Client: The target is a DUF1311 domain-containing protein: MKKTTLSLLLFAAGHASAAPSLMQAWPSCDIKAQHDAKGETGGSIRDPLQAHISVRVNVLQADISNARKARHLTESQSEQLWRHADRIRKDTDGYVKQQGFLSAAERASYDRELDDITGKLCRAVK

The starting antibody Fv, with its heavy (HC) and light (LC) chains each numbered sequentially, is: VH: QITLKESGPTLVKPTQTLTLTCTVSGFSLTSYHVHWIRQPPGKALEWLGVILGNGNTLYNAAFMSRLTITKDNSKNQVVLTMNNMDPVDTATYYCARENRKMLALDYWGQGTLVTVSS VL: DIQMTQSPSSLSASVGDRVTITCKASQDIDNRLAWYQQKPGKAPKLLIYDASKRLTGVPDRFSGSGYGTDFTFTISSLQPEDIATYFCQQYFDLPLTFGQGTKLEIK

Folding the sequences together gives this model.
């Protein structure tokens, strides 16, 4: 009896210019890895692109909360970023509930929004 | 009845800015995504970009530096603006609706031929 | 970018013939493929979506099949009004990309 679980939090293959520790500490800042992130379908998550967005939001919201605790963000900044990420999750869930899946345009649009939120976080935690 | 219709100039000189308007009927621009596609004479269709119901835009990287898509939901209009036109941009320009259930482009405008020439 | 390679580029057939057009994607696109008909001077008209599903009002002689990278479009019995260029298009990822088209002529 074997379960296969895909974990989509990658600290991955860091290197390059000495910054694997930044991406290990702040996984959402590895934009390339986050674009490739896969989530599991199951329950209310019925679409692979929905699962992708959901796991990205989970990683980003965790990083935002940790950045607030470490005083890299003010409470107001962290709440604003966290709520924006949460709206993206809710919008994505709404599309899938309404139409059964997420379109290529919708996924790409939300990945871009998540990249914007991530950029603000990653500048703050440097 | 669902319709889309492109309007704007048919002749543009090199370096000028093209502005085309897609006027839609029978559906709400807040509920559907609208794409711009062009077809150079005798060549394959080429995707330019999309504006989503929520107003977000995405562009083909090849045109991103000179392309803007906007809309006015209350006027049922989607507007394509393309700067620095060149003779290679001569094409028929279409707007098309992305269907919410099938995700294919189910309704297209008739197209408008834009010629870029001195 | 996902490239769509269509064959043949042109085809001559007689009324009543079975016509087959193929489309190959440069990567796996699941079933996210549409087929369009375009008559001279007109916009493309959607015929098939999700590789095999006919849009309402499209005659039964038009069909599609495939999954992954290899897709087929078939006209089971060619009619005179079917003279057109036919395109495949993927909608799996942006940019949306189209096959170069197959020009269909009647002998």
């Amino acid at each position: 009896m074997k379960k296969t679980t895909l974990s989509l939090l990658l600290f991955a293959a860091g290197h390059a210019s000495a910054a694997p520790s930044l991406m290990q500490a702040w996984p959402s800042c590895d934009i390339k890895a986050q674009h490739d992130a896969k989530g599991e379908t199951g329950g209310s998550i019925r679409d692979p692109l929905q699962a992708h967005i959901s796991v990205r939001v989970n990683v980003l919201q965790a990083d935002i909360s940790n950045a607030r605790k470490a005083r890299h963000l003010t409470e107001s900044q962290s709440e604003q970023l966290w709520r924006h990420a949460d709206r993206i999750r809710k919008d994505t869930d709404g599309y899938v509930k309404q139409q059964g899946f997420l379109s290529a345009a919708e996924r790409a649009s939300y990945d871009r929004e998540l990249d914007d939120i991530t950029g603000k976080l990653c500048r703050a935690v440097k | 009845q669902i319709t889309l219709k492109e309007s704007g100039p048919t002749l543009v000189k090199p370096t000028q800015t093209l502005t085309l308007t897609c006027t839609v009927s029978g559906f709400s621009l807040t509920s559907y995504h609208v794409h711009w596609i062009r077809q150079p004479p005798g060549k394959a269709l080429e995707w330019l970009g999309v504006i989503l119901g929520n107003g977000n835009t995405l562009y083909n990287a090849a045109f991103m530096s000179r392309l803007t898509i906007t809309k006015d939901n209350s006027k049922n209009q989607v507007v394509l603006t393309m700067n620095n036109m060149d003779p290679v941009d001569t094409a028929t320009y279409y707007c098309a609706r992305e269907n919410r259930k099938m995700l294919a482009l189910d309704y297209w405008g008739q197209g408008t031929l834009v010629t870029v020439s001195s | 970018d996902i490239q769509m390679t269509q064959s043949p580029s042109s085809l001559s057939a007689s009324v009543g013939d079975r016509v087959t057009i193929t489309c190959k994607a440069s990567q796996d696109i699941d079933n996210r493929l549409a087929w369009y008909q375009q008559k001279p001077g007109k916009a493309p008209k959607l015929l098939i979506y999700d590789a095999s599903k006919r849009l309402t009002g499209v005659p039964d002689r038009f069909s599609g099949s495939g999954y992954g990278t290899d897709f087929t479009f078939t006209i089971s019995s060619l009619q005179p009004e079917d003279i057109a260029t036919y395109f495949c298009q993927q909608y799996f990822d942006l940019p949306l990309t189209f096959g170069q088209g197959t020009k269909l002529e009647i002998k």

Consultant: All structures and binding effects here are predicted rather than measured, and may be mistaken.

Client: Does HC E98→D with HC R100→K weaken or strengthen binding?

Consultant: It is predicted to weaken it. HC E98 hydrogen-bonds to target S103, which the shorter aspartate hardly reaches. HC R100 rests against target Y95, hydrogen-bonds to Q99 and forms a salt bridge with E106; lysine only lies against Q99 and F101. The lost polar contacts probably matter, though neither mutation is tested alone.

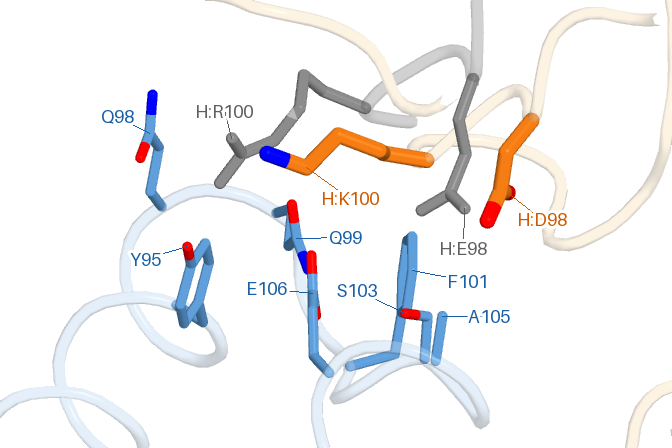
HC E98→D and HC R100→K near target Y95, Q99, S103 and E106, with old side chains gray, new ones orange and target residues blue. In every panel, a dashed line is a polar contact in that particular model; some don't hold up in repeat predictions, and the text doesn't count them.

Client: If we swap in HC N56→D, does the binder hold on any differently?

Consultant: Yes, it is expected to hold on better, and this becomes the baseline. Both side chains hydrogen-bond from CDR-H2 to target S109, so the contacts alone don't explain the gain. The new negative charge may suit nearby target R112.

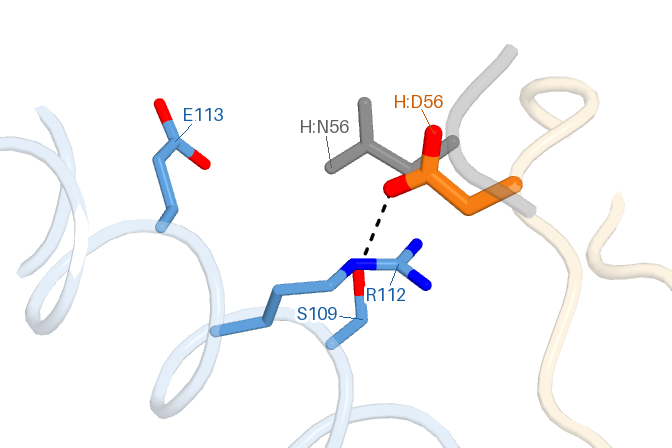
HC N56→D beside target S109, R112 and E113.

Client: Imagine the baseline with only HC L52→K and HC L58→D added. How would its affinity compare?

Consultant: Predicted affinity is lower. These CDR-H2 leucines together cover target A105, E106, A108 and S109 on a helix. The lysine keeps touching A105 and hydrogen-bonds to its backbone and to S109, but brings a positive charge near target R112. The aspartate trades its packing for a salt bridge with R112. The new polar bonds apparently don't repay the lost hydrophobic cover and possible repulsion.

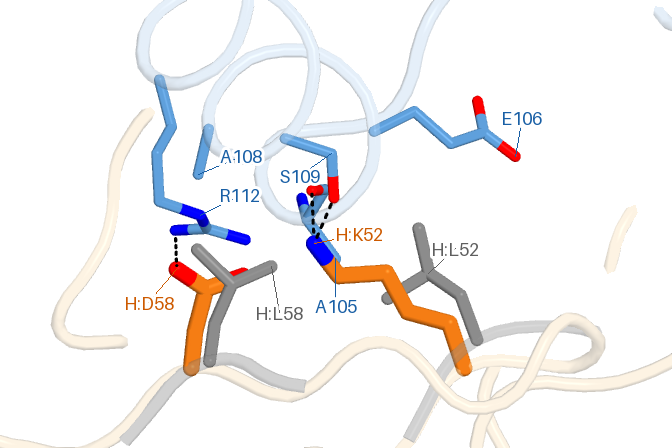
HC L52→K and HC L58→D near target A105, S109 and R112.

Client: What is the expected outcome of HC L52→Y with LC L94→W?

Consultant: Binding is likely to be severely impaired. HC L52 sits against target A105 and E106, and LC L94, in CDR-L3, against target A104, A105 and A108. The variant has no reliable bound structure. Large aromatics may not fit so close to the helix, but either could be responsible.

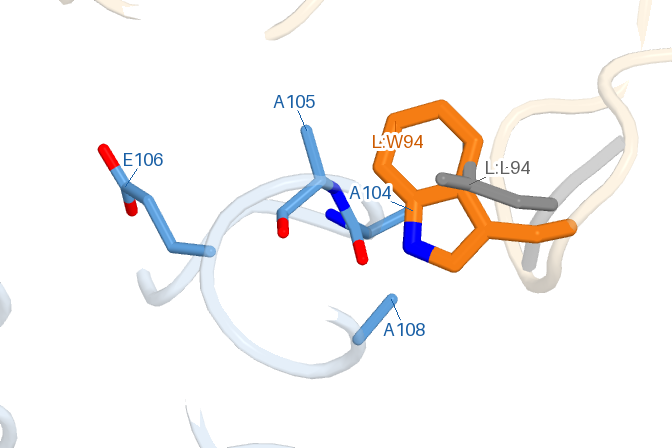
LC L94→W overlaid on the earlier design's pose, near target A104, A105 and A108.

Client: Do HC H33→K and LC R32→H strengthen or weaken binding?

Consultant: They weaken it greatly in the prediction. HC H33, in CDR-H1, touches and hydrogen-bonds to target E106, while LC R32, in CDR-L1, forms a salt bridge with target D47. The variant cannot be placed with confidence. Plausibly, lysine cannot copy the ring's geometry, and a shorter, mostly neutral histidine replaces arginine poorly.

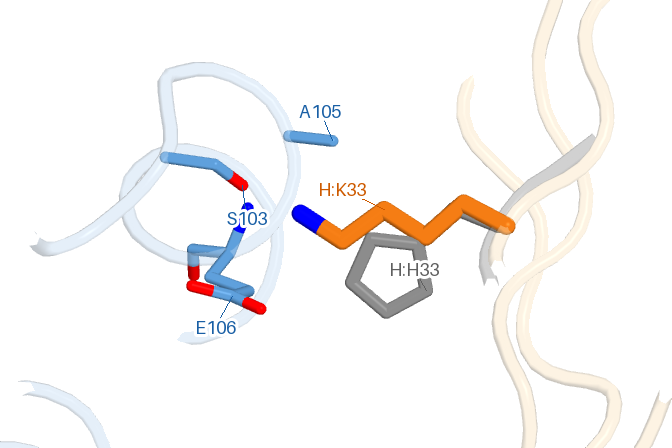
HC H33→K overlaid on the earlier design's pose, near target S103, A105 and E106.

Client: With HC T57→V and LC L94→D swapped in, does the hold change?

Consultant: Yes, the modelled hold is far weaker, and the new contacts are uncertain. HC T57 bonds to target R112 through its backbone, which valine could also do. I therefore suspect the aspartate, which puts a charge where leucine meets three target alanines.

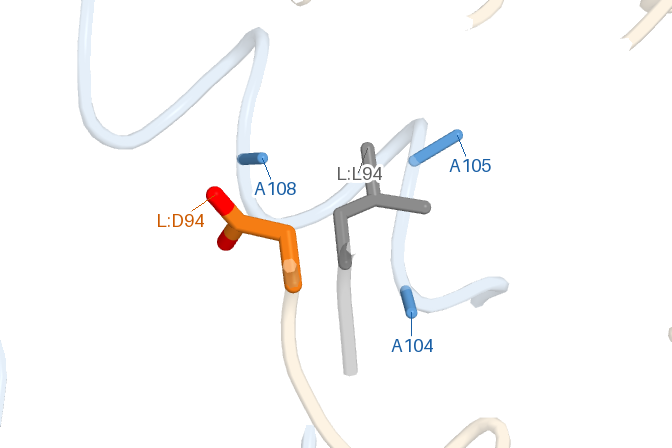
LC L94→D with target A104, A105 and A108.

Client: Suppose a version differs only by LC F92→P and LC D93→L. How does its affinity compare?

Consultant: It is computed to be much lower. In CDR-L3, LC F92 lies against target P48 and L49, whereas proline only grazes L49 and A104. LC position 93 stays marginal to target A104 and R107. LC L94 also loses target A108, though HC K101 gains a hydrogen bond to the backbone of target Q98. Proline may both remove hydrophobic contact and distort the loop.

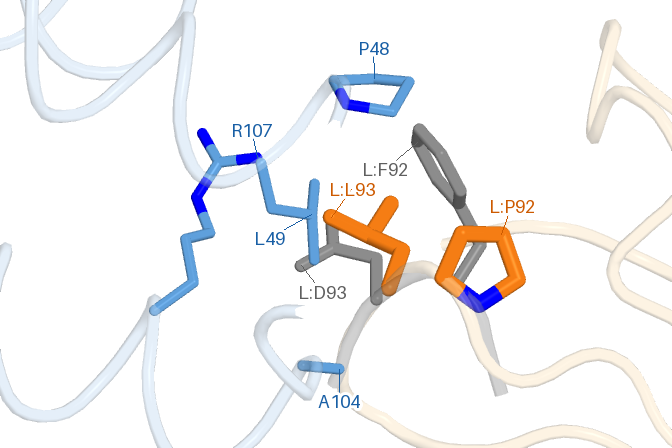
LC F92→P and LC D93→L near target P48, L49, A104 and R107.

Client: Give me the expected outcome of LC L94→Q alone.

Consultant: Likely far worse than the baseline. Leucine's fit against the three target alanines gives way to a complex too uncertain to interpret. This trial isolates the position: with glutamine faring as badly as the tryptophan and aspartate variants, the patch seems to need a medium-sized, nonpolar partner.

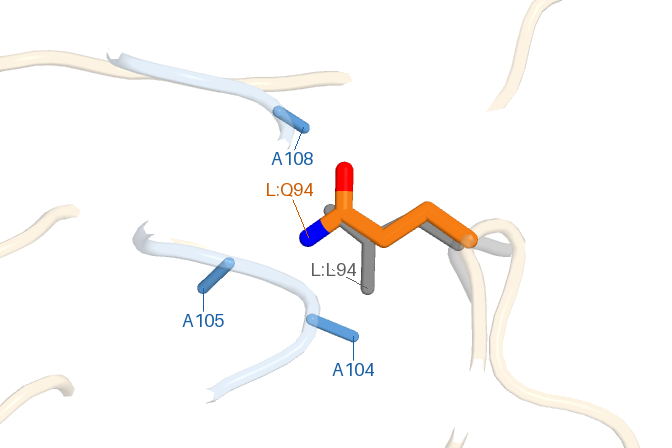
LC L94→Q with target A104, A105 and A108.

Client: Does HC L58→G with HC R100→W weaken or strengthen binding?

Consultant: Predicted binding weakens. Glycine gives up contact with target A105, A108 and S109 and only brushes R112, although HC V50 now meets A105. In this baseline, HC R100 just hydrogen-bonds to target Q99, and tryptophan leans on that residue instead. Uncovering the helix is a plausible cost.

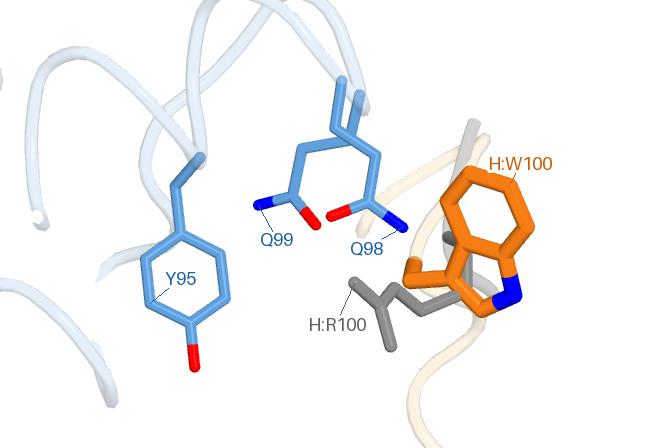
HC R100→W near target Y95, Q98 and Q99.

Client: If we put in HC R100→P, does the binder hold on differently?

Consultant: Not really; the prediction is about the same, and the baseline stays. Proline loses the hydrogen bond to target Q99 and scarcely contacts Q99 or F101. That bond looks dispensable, hinting that the earlier paired losses owe more to HC E98→D and HC L58→G.

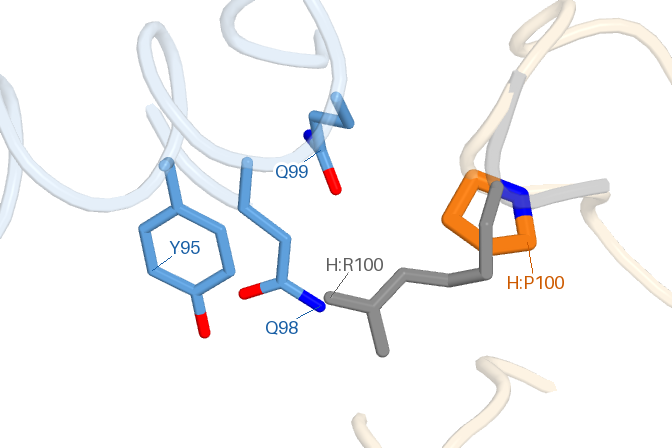
HC R100→P near target Y95, Q98 and Q99.

Client: Picture the baseline with HC L58→F and LC D30→Y. Where would its affinity stand?

Consultant: Higher, by prediction, so both mutations join the baseline. Phenylalanine keeps target A108 and S109 and reaches R112 in place of A105. Tyrosine settles against target P48, which aspartate hardly reaches. LC L94 loses target A108, but the added aromatic surface seems to outweigh that. Either ring could supply the gain.

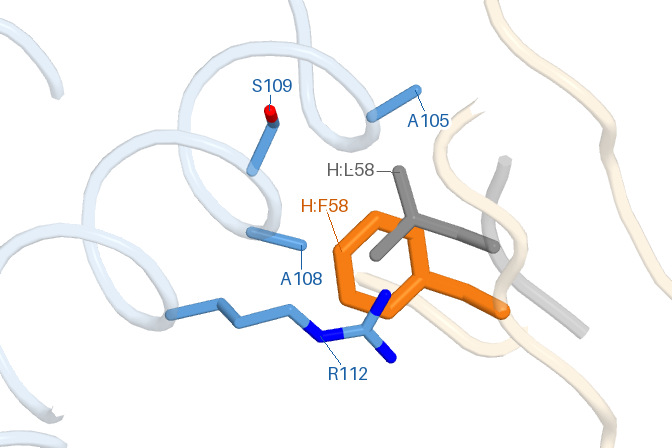
HC L58→F beside target A105, A108, S109 and R112.

Client: What should we expect from HC L52→I with HC F58→V?

Consultant: Likely impaired binding. Isoleucine keeps leucine's contact with target A105, but valine retains only A108, dropping S109 and R112. A new salt bridge from HC D56 to target R112 apparently doesn't compensate. As with glycine and aspartate, a small residue at HC position 58 seems to cover too little helix.

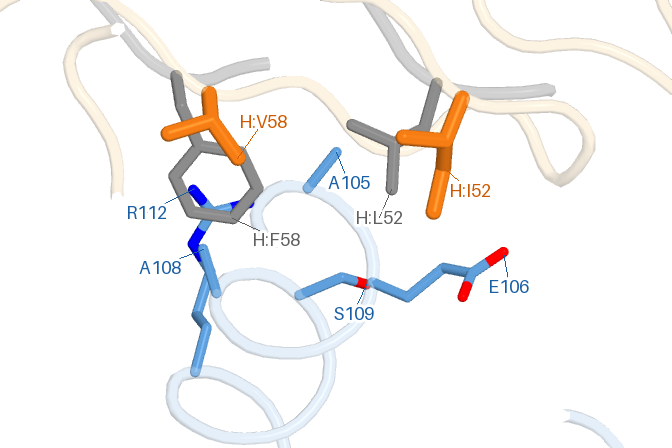
HC L52→I and HC F58→V near target A105, A108, S109 and R112.

Client: Do HC T57→N and LC F92→L weaken or strengthen binding?

Consultant: Neither; predicted binding is steady, and the baseline is unchanged. Asparagine preserves the backbone hydrogen bond to target R112. Leucine loses target P48 but keeps L49, which may be enough hydrophobic contact there.

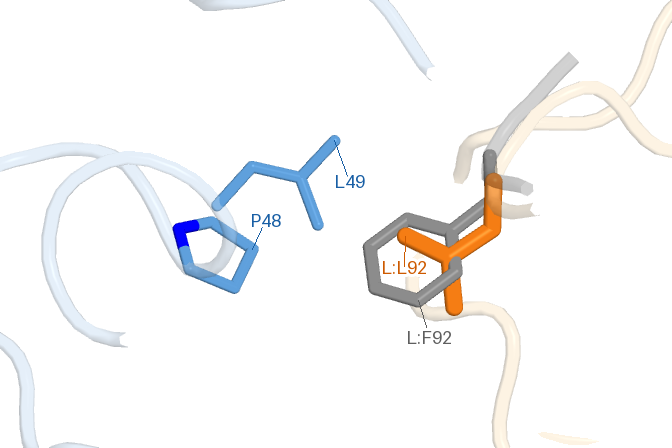
LC F92→L beside target P48 and L49.

Client: If we swap in HC M102→K and HC L103→G, is the hold any different?

Consultant: Yes, it is predicted to be better, and both are kept. In CDR-H3, HC position 102 only skims target F101 before and after. Glycine gives up leucine's packing against target F101 and S103, while HC K101 gains a hydrogen bond to the backbone of target Q98. Glycine may let the loop settle differently, but the contacts don't fully explain the gain or separate the mutations.

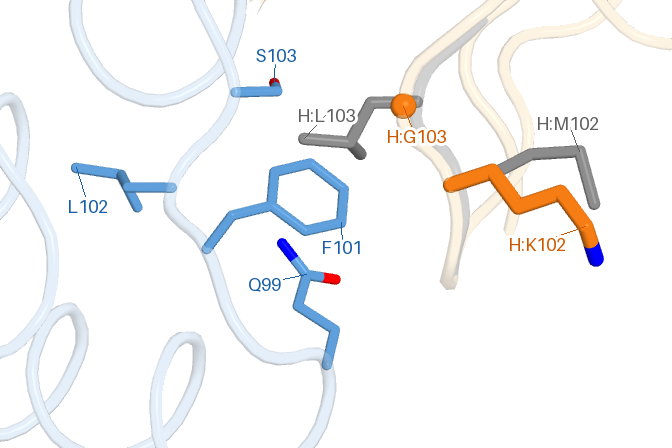
HC M102→K and HC L103→G near target Q99, F101 and S103.

Client: Which design comes out best overall?

Consultant: The one carrying HC N56→D, HC L58→F, HC M102→K, HC L103→G and LC D30→Y. It is predicted to bind far better than the start, with a confidently modelled interface: VH: QITLKESGPTLVKPTQTLTLTCTVSGFSLTSYHVHWIRQPPGKALEWLGVILGNGDTFYNAAFMSRLTITKDNSKNQVVLTMNNMDPVDTATYYCARENRKKGALDYWGQGTLVTVSS VL: DIQMTQSPSSLSASVGDRVTITCKASQDIYNRLAWYQQKPGKAPKLLIYDASKRLTGVPDRFSGSGYGTDFTFTISSLQPEDIATYFCQQYFDLPLTFGQGTKLEIK

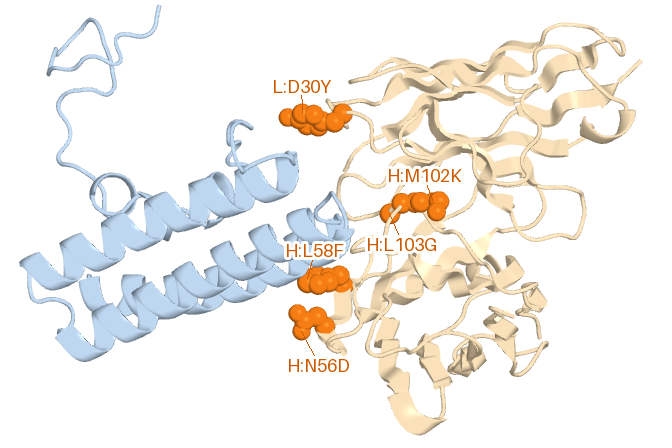
The final complex, with the target pale blue, the binder pale orange and side chains that differ from the start as orange spheres.

Client: What does this target want from a binder?

Consultant: The predictions favor nonpolar cover along the target helix from A104 to R112: leucine at LC 94 and HC 52, and an aromatic at HC 58, with aspartate at HC 56 beside target S109. Target P48 and L49 suit hydrophobic partners such as LC Y30 and LC F92.

They also favor keeping HC H33 on target E106, HC E98 on target S103 and LC R32 on target D47, though that evidence comes from paired mutations. HC 57 and HC 100 look more tolerant, and HC 103 can be glycine, at least beside HC K102. They disfavor polar or very bulky residues at LC 94, small ones at HC 58, and probably lysine or tyrosine at HC 52 and proline at LC 92.